# A nanobody against a FeoA-like protein, mutation by mutation

Our target is the ferrous iron transporter FeoA-like domain-containing protein from Erysipelotrichaceae.

Target sequence: MPLTLADVGKAYTIVRITGKDEVRTHLRNLGFVENGIVSIVSSINGNLIVEVKDCRMAMNESLARRIMV

Starting nanobody, numbered sequentially: QVQLVESGGGLVQPGGSLRLSCAASRSLSYIIWVGWYRQAPGKERESVASHLIGFPPEYADSVKGRFTISRDNAKNTVYLQMNSLKPEDTAVYYCTTLDDDDEPLSWGQGTQVTVSS

Structure prediction before any mutation:
């Protein structure tokens, strides 16, 4: 499922990063990789705070739905 | 944005079968992920079945062995085959899709499934 449909506060394993090459490269550079662990810290009106590798970052829904869990 | 229309819901007796259809306004060849969700009155919407291209389909534990997700690219339609239906399967069923473009998730309006005991 896209990360945008995942439960807040639950840990998920990344199974695929989707989208165009530049989007996939950008997400990989931020630390989102296959078999990596990701969680949603908060999600308000399409503005997500996500956690990967003990780092929290802001992310909109457009980018977050490219992360498949 | 892909438009989705669910159909095939209805009233069925316990142990019966239904096949839900989700007709897409664009070719399924652009769709990389499909999800079937359901919502019963007074409950939160829950995942039923999903399929990410290149991976096996996934099913909720409550429907494993009874429900099957499939697609027909020629008809631009995704299916949910529901067998051995139980009263607890009563809900509005929604399909949702994600393409590989930078488009929002698409949702259908839902189709009612009622399993009468």
């Amino acid at each position: 499922m896209p990360l945008t449909l995942a439960d807040v506060g639950k840990a998920y394993t990344i199974v695929r990063i989707t989208g165009k090459d530049e989007v996939r490269t950008h997400l990989r550079n931020l630390g989102f990789v296959e078999n990596g662990i990701v969680s949603i810290v908060s999600s308000i009106n399409g503005n997500l705070i996500v956690e990967v590798k003990d780092c929290r970052m802001a992310m909109n829904e457009s980018l977050a739905r490219r992360i498949m869990v | 944005q892909v438009q989705l229309v669910e159909s095939g819901g209805g009233l069925v007796q316990p142990g019966g079968s239904l096949r839900l259809s989700c007709a897409a306004s664009r070719s399924l060849s652009y769709i990389i992920w499909v999800g079937w969700y359901r919502q019963a009155p007074g409950k939160e919407r829950e995942s039923v079945a999903s399929h990410l291209i290149g991976f096996p389909p996934e099913y909720a534990d409550s429907v494993k062995g009874r429900f099957t997700i499939s697609r027909d690219n020629a008809k631009n339609t995704v299916y949910l085959q529901m067998n051995s239906l139980k009263p607890e399967d009563t809900a509005v069923y929604y399909c949702t899709t994600l393409d590989d473009d930078d488009e929002p998730l698409s949702w259908g309006q839902g189709t009612q499934v009622t399993v009468s005991s």

Every structure and outcome we discuss is a model's prediction, plausible but untested by experiment.

## CDR3 and the target helix around R65

We begin with E103→N in the binder's CDR3, where the glutamate makes a backbone hydrogen bond to target R65. The mutation is computed to be favorable, so this variant becomes our parent sequence. N103 keeps that bond, binder D102 gains a backbone bond to R65, and binder L98 reaches target R66. Perhaps a shorter, neutral side chain lets this acidic loop settle.

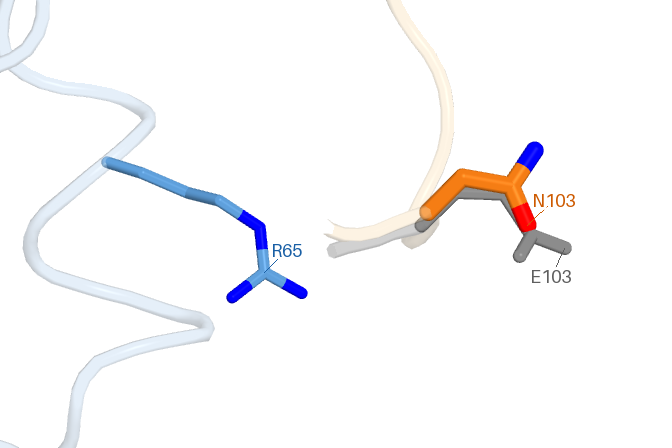
E103→N, with the old side chain in gray, the new one in orange and target R65 in blue. Here and below, any dashes link polar atoms that lie close in one sampled model; some don't hold up in repeat predictions, and the text doesn't count them.

Next comes F55→R + L98→F + P104→D. In the parent sequence, F55 rests on target V15, L98 lies against target P2, R65, R66 and M68, and P104 grazes R65. Predicted binding is stronger, and we keep all three. R55 still touches V15, F98 holds the leucine's partners except R66, and D104 has no lasting contact. Binder D100 now hydrogen-bonds to target T18 and R66, and N103 to target S62, while neighboring backbone bonds disappear. A rearranged CDR3 may explain the gain, though we cannot credit any one mutation.

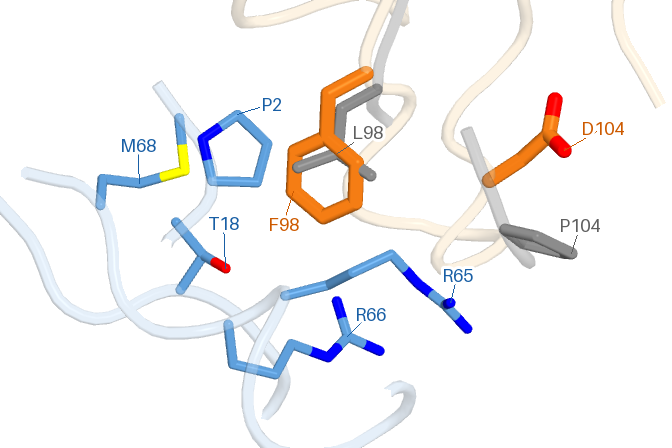
L98→F + P104→D with target P2, T18, R65, R66 and M68.

## CDR2 and CDR3 across the target face

Consider L52→R + R55→Y + L105→M. Here L52 sits against target R16 and M68, R55 against target V15, and L105 against target L5 and R65. By the model, this variant is far less likely to bind. It cannot be placed reliably on the target, so we have no contacts to interpret, although an arginine beside R16 could be repelled.

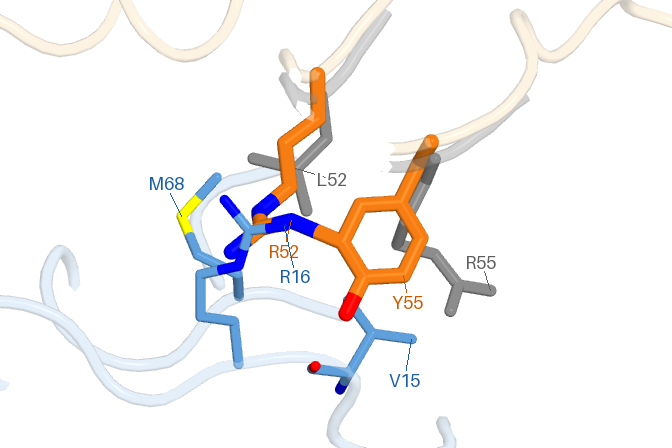
L52→R + R55→Y laid onto the parent's pose, near target V15, R16 and M68.

Now take L52→T + D100→E + N103→Y. Besides that same leucine, we replace D100, which bonds to target T18, G19 and R66, and N103, which bonds to target S62 and R65. The variant comes out far behind in the prediction. E100 forms a salt bridge with target R16, but the binder shifts, Y103 loses S62, and binder I53 loses its backbone bond to R16. The larger CDR3 side chains probably fit the original polar network poorly.

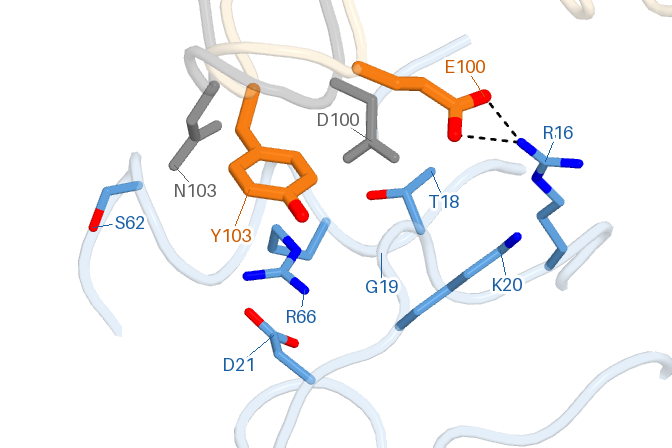
D100→E + N103→Y among target R16, T18, G19, S62 and R66.

What about L105→I, changing the leucine that touches target L5 and R65? Predicted binding is essentially unchanged, and the parent sequence stays. I105 keeps both partners and adds target P2, suggesting that either hydrophobic shape serves here.

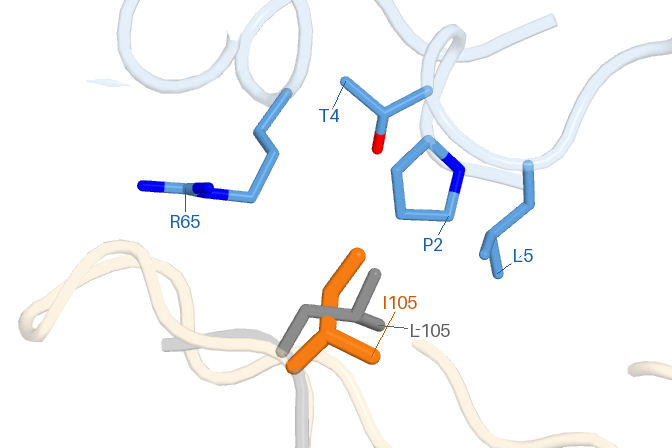
L105→I beside target P2, T4, L5 and R65.

With L52→P, we alter only the leucine lying against target R16 and M68. This is predicted to destabilize the complex severely. Proline makes no lasting contact, binder I53 loses its bond to R16, and binder D100 loses hydrogen bonds to target T18 and R66. Leucine likely provides both packing and a backbone shape that proline cannot match.

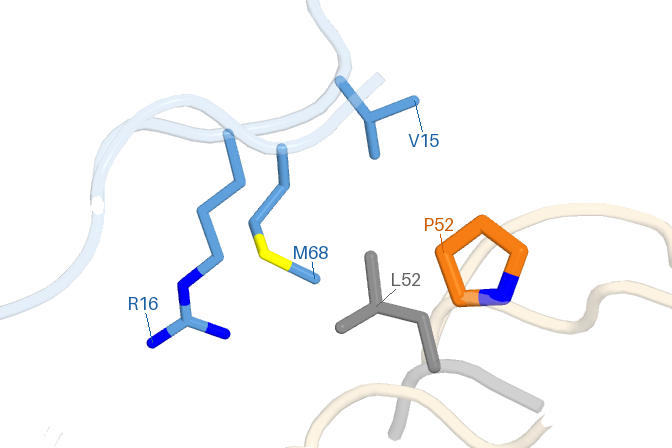
L52→P beside target V15, R16 and M68.

## CDR1 and the rim of the interface

In CDR1 we have Y30→G + I32→V. Y30 has no persistent partner, while I32 leans on target T18. The pair comes out ahead in the prediction and joins the parent sequence. Neither new residue steadily touches the target; binder F98 now covers T18, and D100 gives up its bond there. The smaller valine may make room for the ring, but we cannot separate the two mutations.

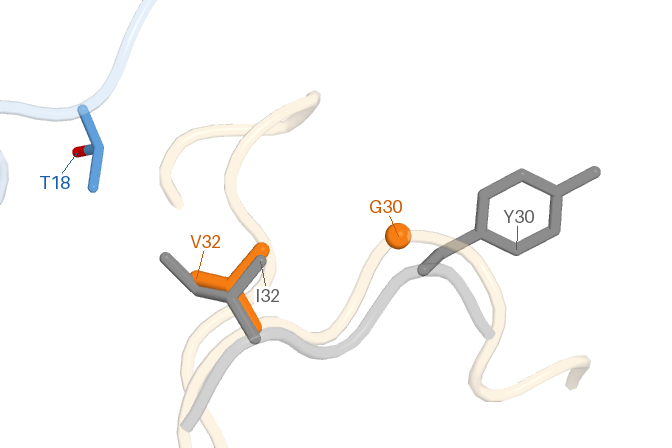
Y30→G + I32→V with target T18.

The variant I31→V + P57→K + D102→Y changes one residue in each CDR, none in sustained contact with the target. It is predicted to stabilize the complex, and all three carry forward. The replacements make no sustained contact either, so the interface does not explain this gain.

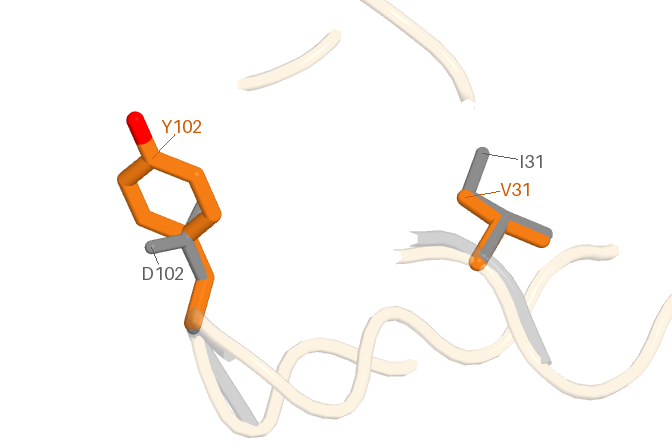
I31→V + D102→Y, with no target residue near enough to draw.

## The polar contacts near target S62 and R66

We move to L52→M + N103→K. L52 touches target R16 and M68; N103 bonds to target S62 and R65 and rests against R66. Predicted binding is much weaker. K103 trades those hydrogen bonds for a salt bridge with target D21. M52 keeps M68, but binder I53 loses its bond to R16. The new charge pair apparently cannot repay these losses.

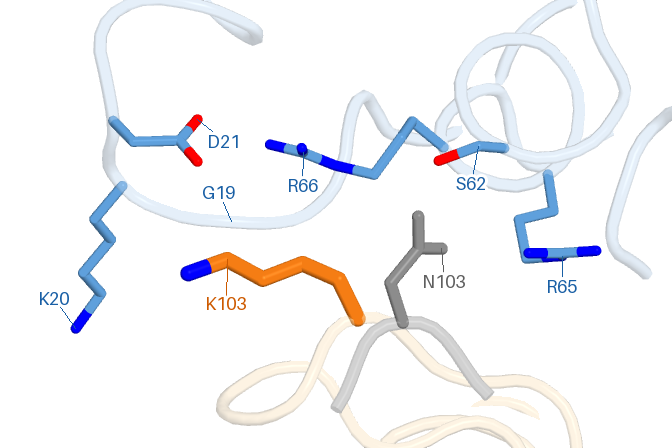
N103→K among target D21, S62, R65 and R66.

In R55→H + D100→S + N103→R, we replace that asparagine again, along with R55, on target V15, and D100, bonded to target G19 and R66. The combination is computed to be strongly unfavorable. H55 and S100 only brush the target, and R103 reaches target D21 but sits close to positively charged R66. Removing an acid and adding a base beside that arginine is a plausible cause.

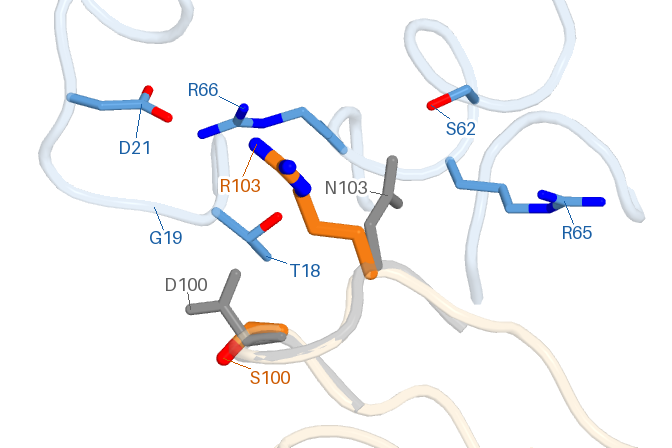
D100→S + N103→R among target T18, G19, D21, S62, R65 and R66.

## The patch around target P2 and M68

Now consider L52→V + F98→Y. L52 meets target R16 and M68, while F98 spans target P2, T18, R65 and M68. The variant comes out about level in the prediction, so we keep the parent sequence. Y98 preserves the ring's contacts and adds a hydrogen bond to T18, V52 lies against target V15 and R16, and D100 loses its backbone bond to target R66. These conservative changes seem to balance out.

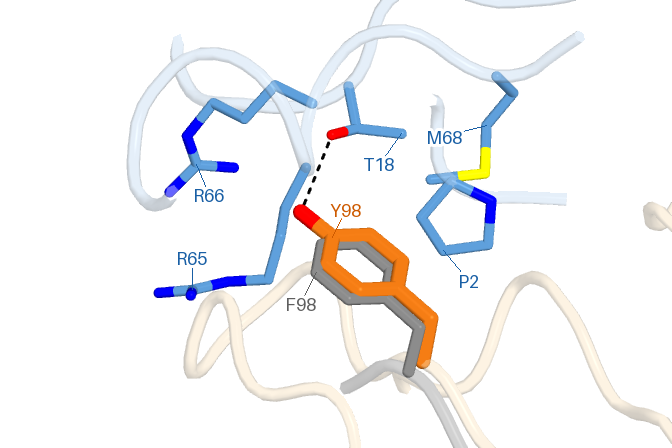
F98→Y against target P2, T18, R65, R66 and M68.

F98→S + L105→V replaces the same ring and the leucine on target L5. The model makes binding much less likely. S98 only skims target P2, and V105 touches P2 and target R65 instead of L5. Shrinking both side chains probably leaves too much surface uncovered.

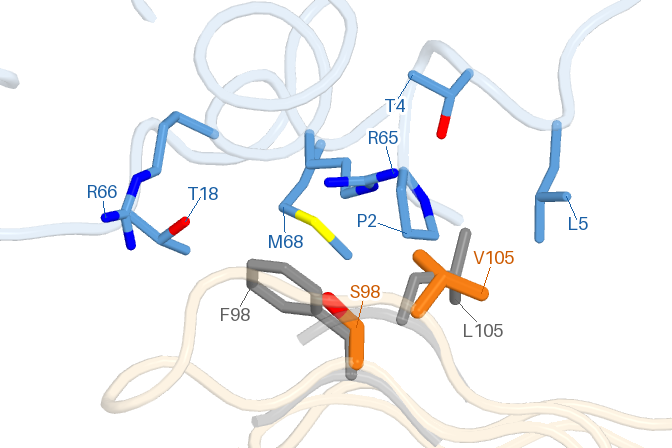
F98→S + L105→V with target P2, L5, T18, R65 and M68.

Then we have L52→D + R55→Y + F98→D, where L52 and F98 share target M68 and R55 touches target V15. This falls far behind in the prediction. D98 forms salt bridges with target R65 and R66, but the binder moves, and D52 and Y55 lose steady contact. Charge seems a poor substitute for nonpolar packing around M68.

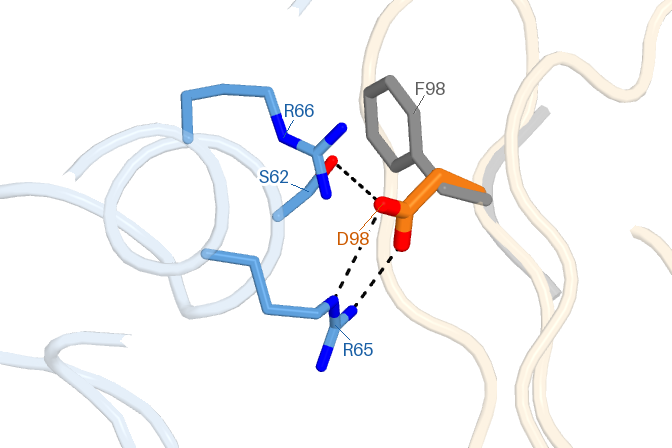
F98→D near target S62, R65 and R66, with the parent laid onto the new pose.

## Around the target's arginines

Take I53→T + R55→E + N103→D. The I53 backbone bonds to target R16, R55 touches target V15, and N103 bonds to target S62 and R65. Predicted binding is weaker. T53 keeps its bond, and E55 and D103 form salt bridges with R16 and R65, respectively. However, D103 loses the bond to the S62 backbone, which may matter: asparagine's side chain can donate a hydrogen bond, and aspartate's cannot.

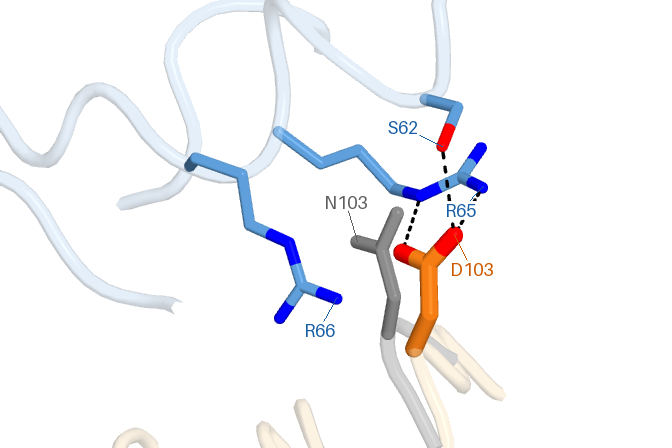
N103→D beside target S62, R65 and R66.

In I53→V + L105→K, the old residues contact target R16 and L5, respectively. The pair is computed to be highly unfavorable. V53 retains the backbone bond, but K105 leaves L5 for a salt bridge with target E61, and binder N103 loses its hold on the target's S62 backbone and R66. Lysine may pull CDR3 out of position.

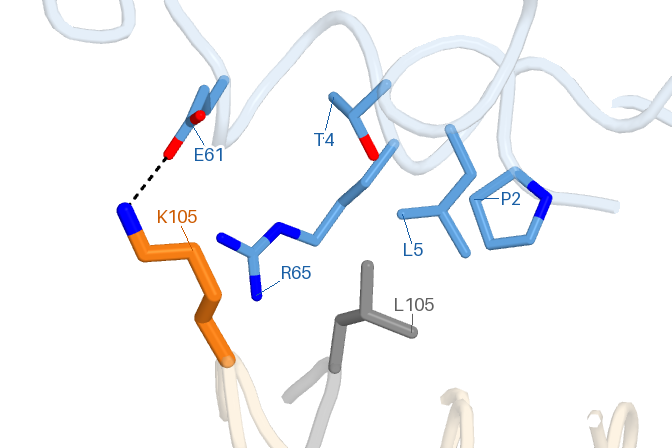
L105→K with target P2, L5, E61 and R65.

I53→T + R55→T + F98→Q changes the CDR2 residues at target R16 and V15, plus the ring spanning target P2, T18, R65 and M68. It is predicted to destabilize the complex greatly. T53 keeps its bond, but T55 hardly reaches the target, Q98 retains only P2, and binder D100 lets go of target R66. Losing the ring's broad surface is a likely contributor.

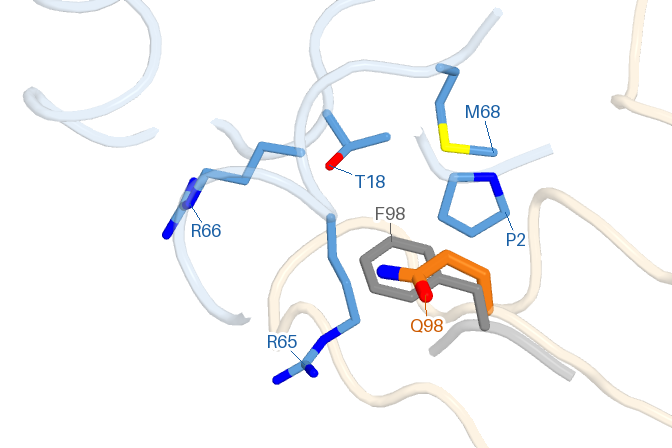
F98→Q with target P2, T18, R65, R66 and M68.

With F98→L + D99→E + N103→D, we change that ring, an aspartate with no steady partner, and the asparagine bonded to target S62 and R65. Predicted binding is far weaker. L98 misses target T18. E99 gains a backbone bond to target R66, and D103 takes over binder D100's salbridge with R66 while losing the S62 backbone. Reduced packing and a reshuffled polar network may share the blame.

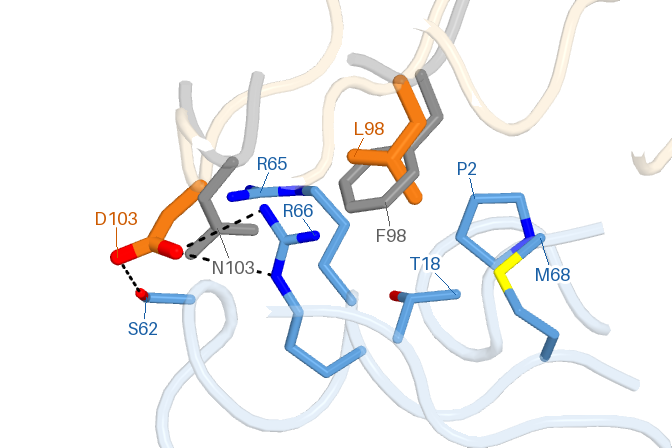
F98→L + N103→D among target P2, T18, S62, R65, R66 and M68.

## The whole interface

Our best design carries Y30→G + I31→V + I32→V + F55→R + P57→K + L98→F + D102→Y + E103→N + P104→D. Its predicted binding is far stronger than the starting nanobody's, and its interface is modelled with confidence.

Final sequence: QVQLVESGGGLVQPGGSLRLSCAASRSLSGVVWVGWYRQAPGKERESVASHLIGRPKEYADSVKGRFTISRDNAKNTVYLQMNSLKPEDTAVYYCTTFDDDYNDLSWGQGTQVTVSS

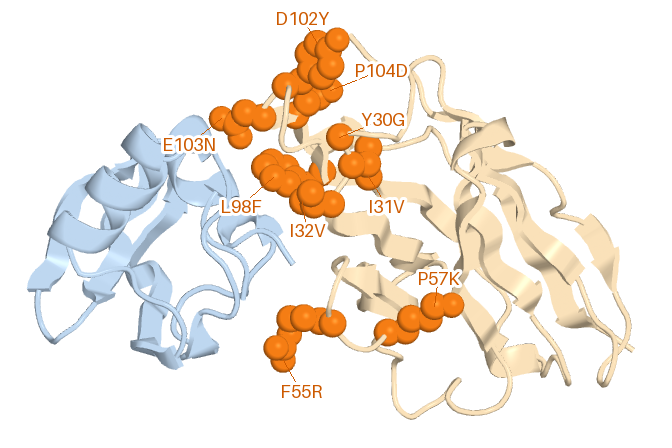
The final complex, with the target pale blue, the binder pale orange and side chains changed from the start as orange spheres.

So what does this target want? The predictions favor an aromatic ring at binder position 98, covering target P2, T18, R65 and M68. They favor leucine at 52, with valine possibly tolerated, and leucine or isoleucine at 105, which joins binder W33 and W107 on target L5. Binder position 53 holds target R16 through its backbone, while R55 rests on target V15.

For the polar contacts, the predictions favor short side chains: aspartate at binder position 100, facing target G19 and R66, and asparagine at 103, facing target S62 and R65. They disfavor proline at 52 and, judging from combined mutations, small or nonaromatic polar residues at 98, charges at 52 or 105, and bulky or charged residues at 103. Above all, they discourage trading existing packing and hydrogen bonds for a new salt bridge.